# Side-chain replacements in an antibody Fv modelled against an NADH dehydrogenase subunit

An arginine on a β-strand marks the binding site on the target, NADH dehydrogenase [ubiquinone] 1 alpha subcomplex subunit 2 from Protostomia. In the starting Fv, aromatic residues from both VH and VL gather around it, while VL also reaches a neighbouring helix. All structures and effects on binding described here come from computation, not experiment.

Target sequence: MSAAIKFSNRLRELRIHLCQKNTTSDGVRNFINSHYLSLKQTNPKCPILIRECEGIQPKLWARFDNGEENMICLSNKNSDEILKQFESLVKGSVK

Starting design: VH: QITLKESGPTLVKPTQTLTLTCTFSGFSLSTFHIGVSWIRQPPGKALEWLALILYDGDKWNNPSLKSRLTVTKDTSKNQVVLTMTNMDPVDTATYYCARYNILQYFDYWGQGTLVTVSS VL: DIQMTQSPSSLSTSVGDRVTITCRASQGIFVLIAWYQQKPGKAPKLLIYEASKLHSGVASRFSGSGSGTDFTFTISSLQPEDVATYFCQQNLGYPFTFGQGTKLEIK

Modelled complex:
């Protein structure tokens, strides 16, 4: 499933922030374990930055070629829900 | 060809402030996902990460050094500057600047400069 | 902070031997690890990033593997020019941290 997700050619950078310890990030940790490598393989030109910070609420940031940034909150979402929101964000199908 | 070079004083007295400049070529800090980092290595010891500044101005300092560190950039001059206050003999080390690539981590390093802190 | 524990601290072996160095993270870091070579008197040189990917221009005798907390760096056939200290580095959390290093010597 994740191997079929092609990013918009306007997408320049993705950033995933999470906490390695708290349960609000359980879903994003599972998402990274399941999908990170295949998403990178399918979209090798787009950097995907993963950063841990203790106590942070997990977020996904997308930066596009015009400097626009969009963010989604990942707190308490499971891996499947995150994948759906991830796909919408990286394809630019959200208005 | 990507190169980085550290410059600044090689001898500093305790309590003084160290200012090091990283001058680089072959890349720009305006490029997405690129940054410059400072890393030091005391003689015979492990590398210790000090600071990172990214293309978008985001920056981080090693918490163990708290407010002693300031990192700034001048993108037009291809320079990154580290300032480290209240130097102590334990801070004697070789100081490196390195390019940070969020895809490839610390992919290019300067040759380093030995900074000795002694009275 | 994420501690990286590297072993062995030193080893001495023969040209042509297979060399294995391990690195253990104090918490999961996915595949976000790099390996560096530091020759005497020189700056570190990136060999491997993202656990297993070779940096440009790095010889194919170098390899890496692992995920989670346990990582392995391998030289398939040691060459004389590989005398160096080797470091792992985690790239997940600030501060970025390095292993203590493995000093590799030839008998």

Numbering is sequential along each chain. Binder residues carry the prefix VH or VL, and numbered residues without one belong to the target.

## Round 1. VH Leu103 to Ile

VH Leu103, in CDR-H3, rests against Pro47 in a target loop and is replaced by Ile. The predicted effect on binding, judged against the starting design, is a large reduction. The variant cannot be placed reliably on the target. Since the two residues are isomers, branching closer to the backbone may be what spoils the fit. Leucine stays.

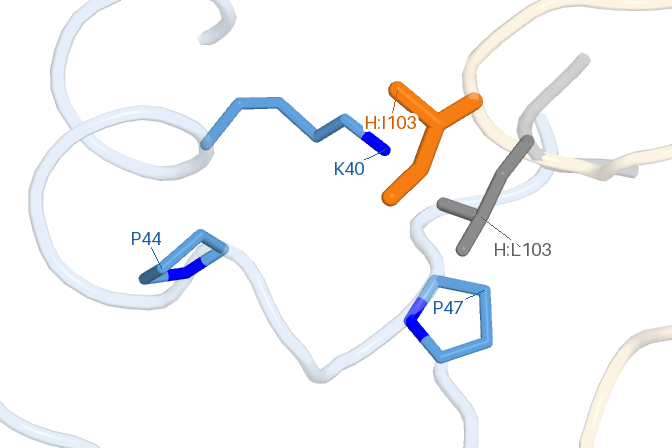
VH Leu103 to Ile, with the old side chain in gray, the new one in orange and target Lys40, Pro44 and Pro47 in blue. The close-ups each come from a single predicted structure, whose polar contacts are dashed; the text follows the consensus of the predictions, so the two can differ.

## Round 2. VL Phe30 to Val

VL Phe30, in CDR-L1, lies across Leu18, Gln20, Arg29, Ile32, Asn33 and Ile50. With Val in its place, the modelled interaction loses much of its strength against the starting design. No dependable binding geometry emerges. A short, branched side chain probably cannot stand in for a flat ring on this surface, and the replacement is dropped.

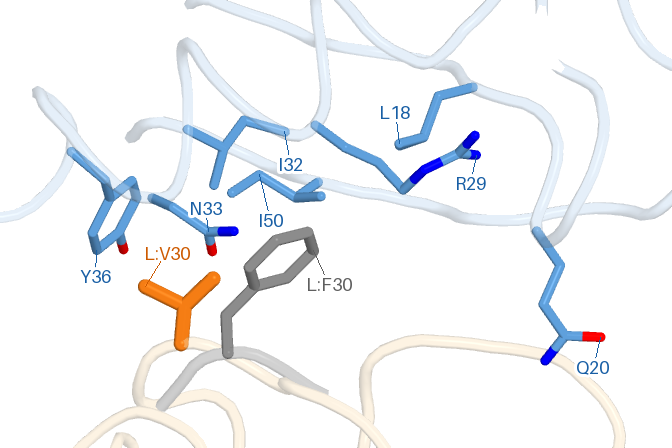
VL Phe30 to Val among target Leu18, Gln20, Arg29, Ile32, Asn33, Tyr36 and Ile50.

## Round 3. VL Gly93 to Ser

VL Gly93, in CDR-L3, only grazes the strand residue Glu52. The Ser variant shows improved predicted binding and becomes the best design so far. Serine now packs against Glu52. Its small polar side chain plausibly fills a gap beside the acidic residue, and may also make the loop less flexible.

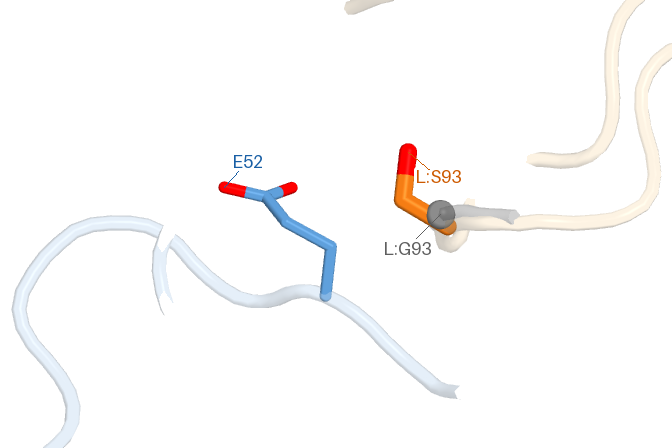
VL Gly93 to Ser beside target Glu52.

## Round 4. VL Phe96 to Ala

VL Phe96, in CDR-L3, lies against the central arginine, Arg51. Introducing Ala sharply lowers the predicted affinity, and the model settles on no clear complex. An aromatic face suits the flat, positively charged end of arginine, so the loss likely reflects packing that a methyl group cannot supply. Phenylalanine is kept.

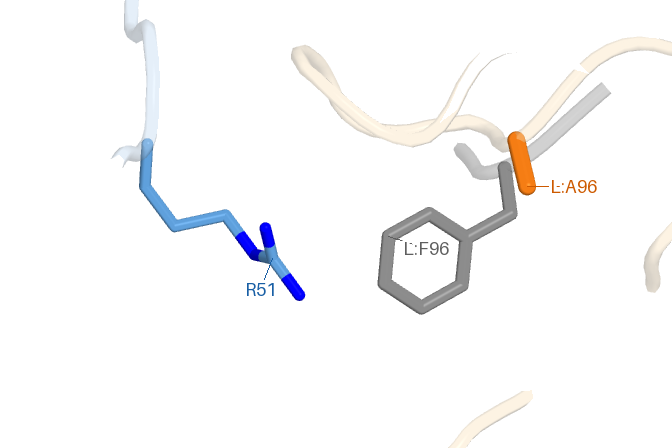
VL Phe96 to Ala beside target Arg51.

## Round 5. VH His33 to Leu

In the best design so far, VH His33 of CDR-H1 hydrogen-bonds to Glu13 and the backbone of Arg12, and touches Glu13 and Pro47. Computation places its replacement by Leu about level with that design.

Leucine makes no lasting target contact. Elsewhere, VL Tyr94 loses its hydrogen bond to Arg51, and VL Lys53 comes near the like-charged Lys40. These changes do not explain the even result, but they suggest that the histidine's bonds are dispensable. The replacement is not carried forward.

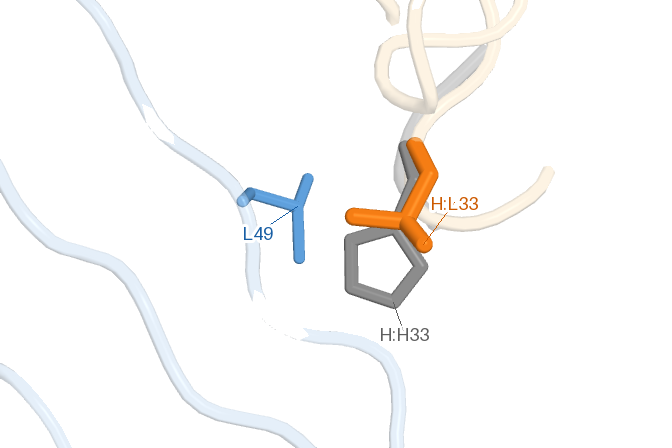
VH His33 to Leu near target Leu49, with the earlier binder superimposed on the new pose.

## Round 6. VH His33 to Gly

The same histidine, touching Arg12, Glu13 and Pro47, is replaced by Gly. One would expect this variant to bind far more weakly than the best design so far, and its position on the target is uncertain. Because leucine is tolerated without steady contacts, the likelier cause is a loss of bulk or stiffness that supports the binder's own loops. Histidine stays.

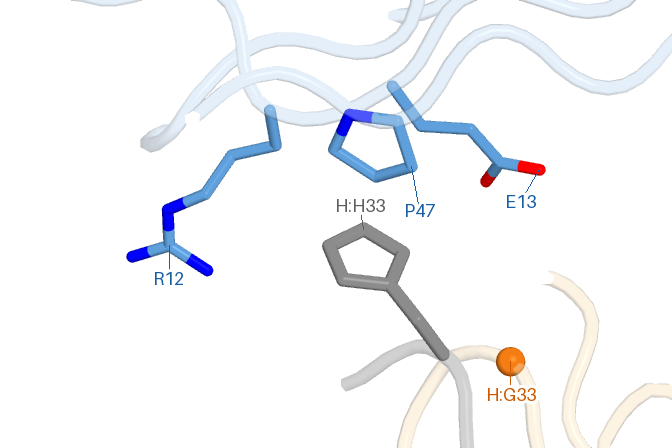
VH His33 to Gly with target Arg12, Glu13 and Pro47.

## Round 7. VL Leu92 to Tyr

VL Leu92, in CDR-L3, contacts Gln20, Ile50, Arg51 and Glu52, and its backbone hydrogen-bonds to that of Glu52. The computed effect of Tyr here is a large reduction in binding, with no trustworthy arrangement of the complex. The larger ring may keep the loop from lying close along the target strand. Leucine is retained.

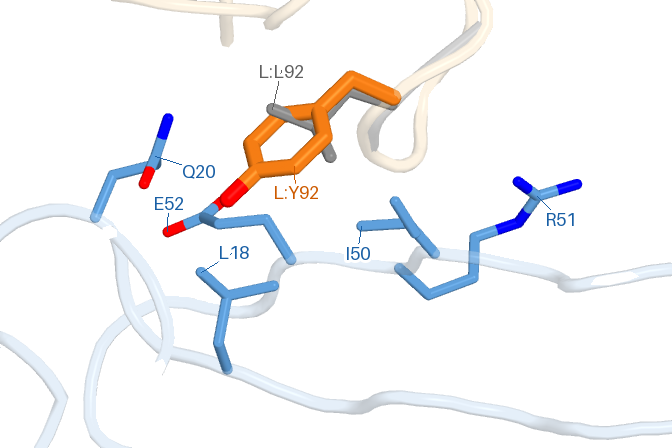
VL Leu92 to Tyr, overlaid on the earlier pose, with target Leu18, Gln20, Ile50, Arg51 and Glu52.

## Round 8. VL Glu50 to Tyr

VL Glu50, in CDR-L2, touches Tyr36 on the target helix and hydrogen-bonds to it. On replacement by Tyr, the predicted interaction loses a great deal of strength, and the new contacts cannot be assigned. A bulky, neutral ring probably suits this spot less well than a carboxylate, which can also pair with Lys40, as it does in the starting design. Glutamate stays.

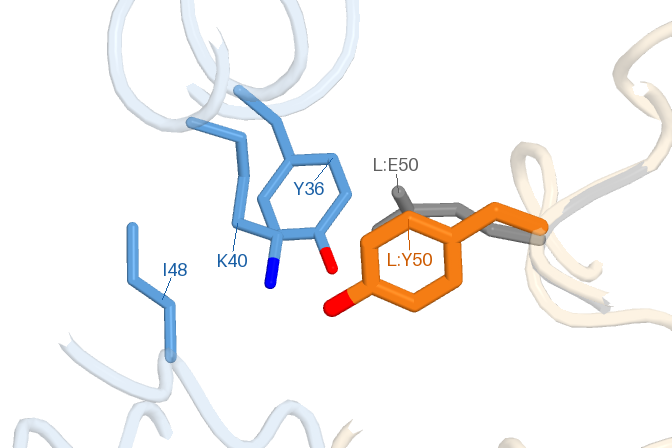
VL Glu50 to Tyr, overlaid on the earlier pose, with target Tyr36, Lys40 and Ile48.

## Round 9. VL Asn91 to Trp

VL Asn91, in CDR-L3, hydrogen-bonds to Arg51 through its backbone. The Trp variant shows greatly reduced binding in the model and is set aside. It adopts no well-defined pose. One possibility is that the indole, lacking asparagine's compact polar shape, distorts the loop that presents this backbone to the arginine.

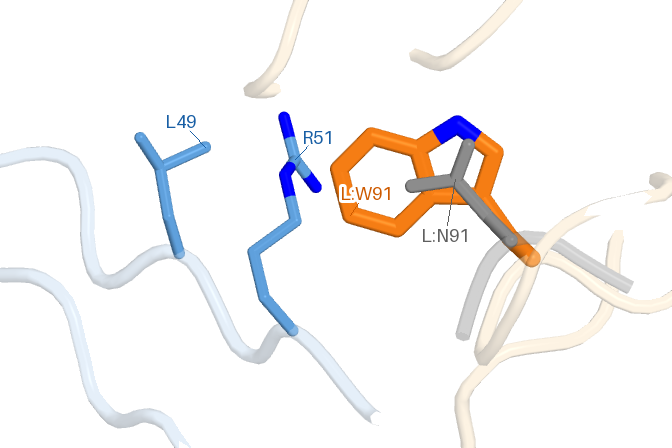
VL Asn91 to Trp with target Leu49 and Arg51.

## Round 10. VL Phe30 to Arg

VL Phe30 still covers the patch that includes Leu18, Arg29, Ile32 and Ile50. Introducing Arg lowers the expected affinity steeply and leaves the docking unresolved. A long, flexible cation is probably a poor substitute for a ring on a partly hydrophobic surface that already holds an arginine. The replacement is discarded.

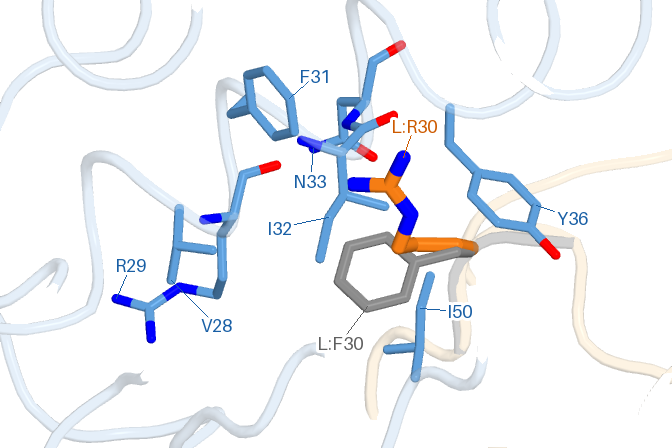
VL Phe30 to Arg, overlaid on the earlier pose, with target residues including Arg29, Ile32, Asn33, Tyr36 and Ile50.

## Round 11. VL Ser93 to Met

VL Ser93, carried forward from round 3, sits against Glu52. The prediction for Met places it far below the best design so far, without a credible bound structure. Given that serine improves on glycine, the position seems to accept a small polar group but not a long nonpolar one. Serine remains.

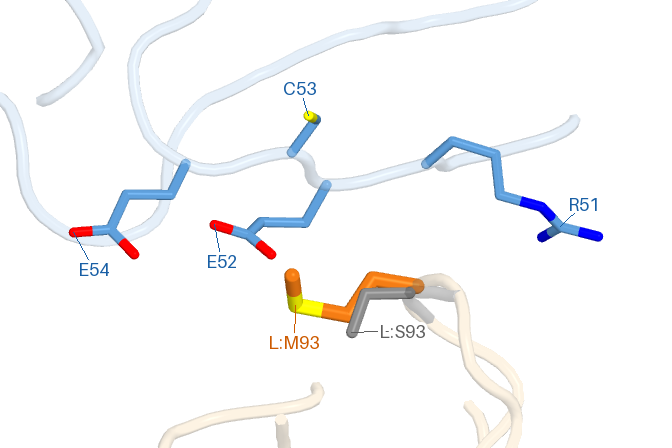
VL Ser93 to Met, overlaid on the earlier pose, with target Arg51, Glu52, Cys53 and Glu54.

## Round 12. VL Leu92 to Ile

VL Leu92, which packs against Gln20, Ile50, Arg51 and Glu52, is replaced by its isomer Ile. The variant is expected to bind more weakly than the best design so far and is not kept.

Isoleucine preserves the backbone bond and the packing with Ile50 and Glu52, but misses Gln20 and Arg51. Also lost are the hydrogen bond from VH Tyr55 to Glu13 and the packing of VH Phe32 on Arg63 and VL Ser93 on Glu52. Moving the branch point appears to loosen the fit well beyond this position.

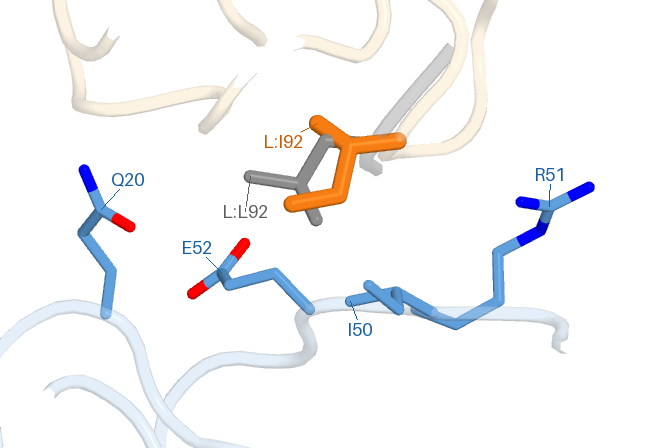
VL Leu92 to Ile with target Gln20, Ile50, Arg51 and Glu52.

## Round 13. VH Ile102 to Leu

VH Ile102, in CDR-H3, meets the hydrophobic Pro47 and Leu49. The predicted effect of Leu here is an improvement, making this variant the best design so far. Leucine touches the same residues, while VH Phe32 loses its packing on Arg63, so the contacts alone do not explain the gain. Leucine's shape may simply settle onto the patch with less strain.

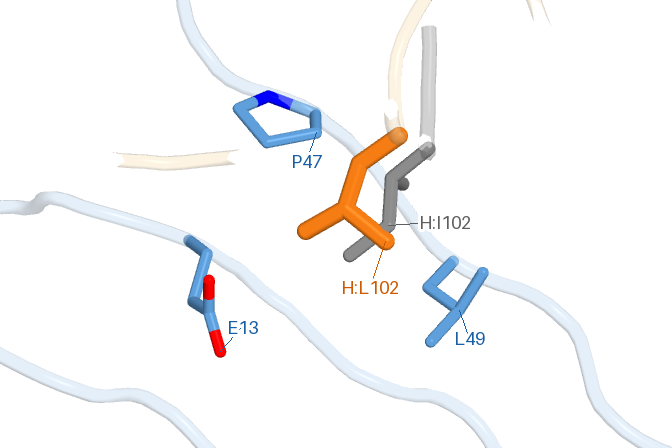
VH Ile102 to Leu with target Glu13, Pro47 and Leu49.

## Round 14. VL Asn91 to Gly

VL Asn91, still bonded through its backbone to Arg51, is replaced by Gly. The computed interaction is far weaker than that of the best design so far, and no reliable complex results. Glycine could in principle make the same bond, which suggests that the asparagine side chain helps hold the loop in shape. Asparagine is kept.

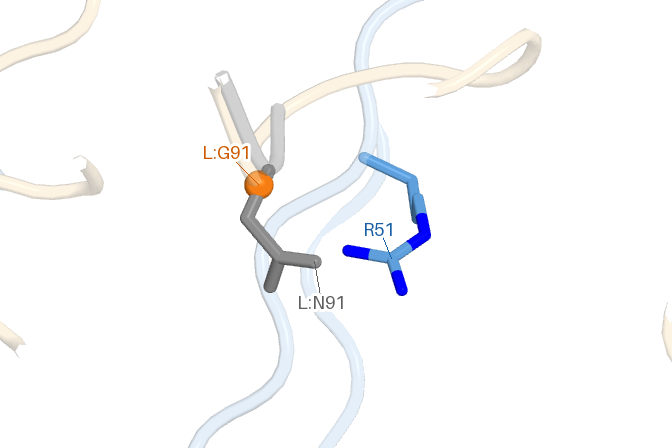
VL Asn91 to Gly, overlaid on the earlier pose, with target Arg51.

## Round 15. VL Phe30 to His

VL Phe30, spanning Leu18, Gln20, Arg29, Ile32, Asn33 and Ile50, is replaced by His. The variant shows improved predicted binding and becomes the best design so far.

Histidine packs against Ile32 and Tyr36 on the helix, and the Fv shifts on the target. CDR-L3 gains hydrogen bonds from the VL Leu92 backbone to Arg51, from VL Ser93 to Gln20, and between the backbones of VL Tyr94 and Glu52. In exchange, VH Phe32 leaves Arg12, and VH His33 loses its contacts with the Arg12 backbone and Pro47. Unlike valine or arginine, histidine keeps an aromatic ring, and being smaller than phenylalanine it may let CDR-L3 draw closer to the strand.

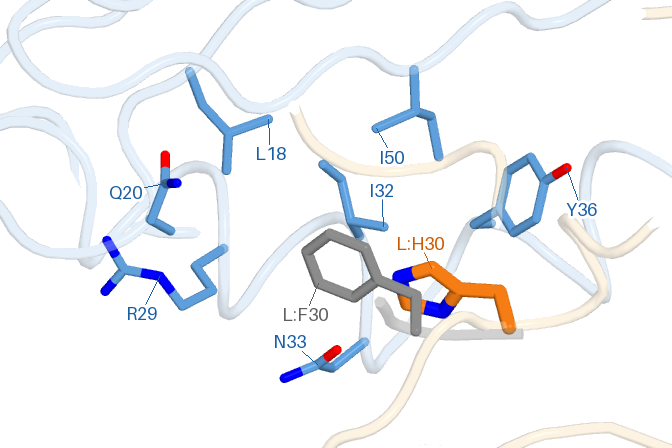
VL Phe30 to His among target Leu18, Gln20, Arg29, Ile32, Asn33, Tyr36 and Ile50.

## Round 16. VL Asn91 to Val

VL Asn91 keeps its backbone bond to Arg51 in the shifted pose. Introducing Val greatly lowers the modelled affinity and leaves the binding mode undetermined. Valine is close to asparagine in size yet fares poorly like tryptophan and glycine, so polarity or backbone preference probably matters as well as volume. Asparagine stays.

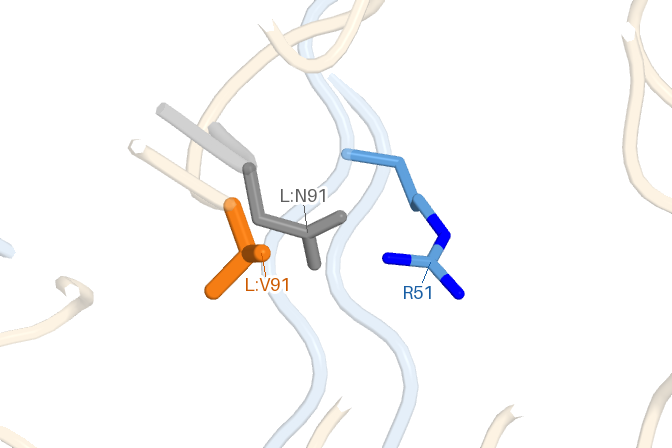
VL Asn91 to Val beside target Arg51.

## Round 17. VL Phe96 to Glu

VL Phe96, packed against Arg51, is replaced by Glu. Computation places the variant far below the best design so far. This is despite a salt bridge from the glutamate to Arg51 and a new hydrogen bond between VL Asn91 and that arginine. Together with the alanine result, this suggests that the ring's packing matters, and that an ion pair does not repay the cost of burying a charge here. Phenylalanine is retained.

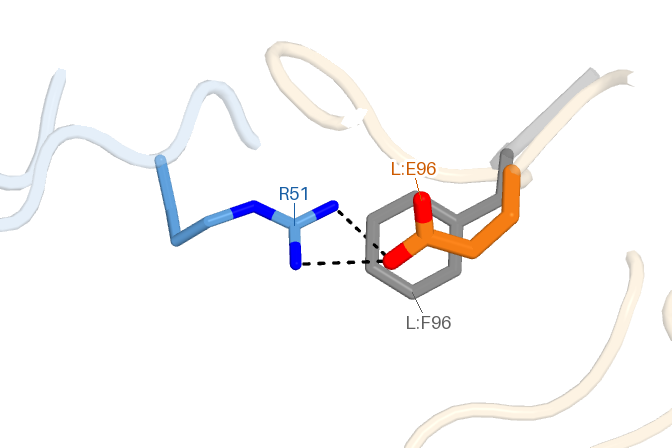
VL Phe96 to Glu beside target Arg51.

## The best design overall

Final design: VH: QITLKESGPTLVKPTQTLTLTCTFSGFSLSTFHIGVSWIRQPPGKALEWLALILYDGDKWNNPSLKSRLTVTKDTSKNQVVLTMTNMDPVDTATYYCARYNLLQYFDYWGQGTLVTVSS VL: DIQMTQSPSSLSTSVGDRVTITCRASQGIHVLIAWYQQKPGKAPKLLIYEASKLHSGVASRFSGSGSGTDFTFTISSLQPEDVATYFCQQNLSYPFTFGQGTKLEIK

This design combines VL Gly93 to Ser, VH Ile102 to Leu and VL Phe30 to His. It is predicted to bind far better than the starting design, and its interface is modelled with confidence.

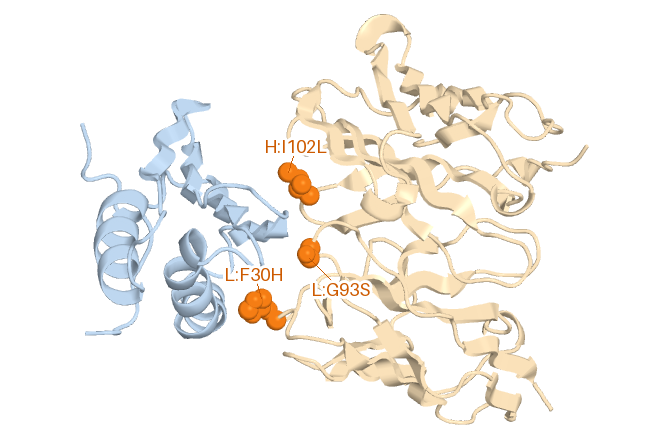
The final complex, with the target in pale blue, the binder in pale orange and the side chains that differ from the start as orange spheres.

## What this target wants from a binder

The predictions favor a binder that lays CDR-L3 along the target strand from Ile50 to Cys53 and surrounds Arg51 with aromatic residues. VL Phe96 and VL Tyr94 pack against the arginine, and VH Tyr100 hydrogen-bonds to it. Along the strand, the preferred side chains are the compact amide of VL Asn91, the hydrophobic VL Leu92 and the small, polar VL Ser93.

On one flank, the models favor VH Leu102 and VH Leu103 over isoleucines against the Pro47 and Leu49 patch. On the other, they favor a small ring, VL His30, against Ile32 and Tyr36, and an acid, VL Glu50, near Lys40. VH His33 appears to matter more for its bulk than for its hydrogen bonds.

The predictions argue against β-branched residues at VL positions 30, 91 and 92, arginine at VL 30, and larger side chains at VL 50, 91, 92 and 93. They also disfavor glycine at VH 33 or VL 91, and loss of the ring at VL 96, even in exchange for a salt bridge with Arg51.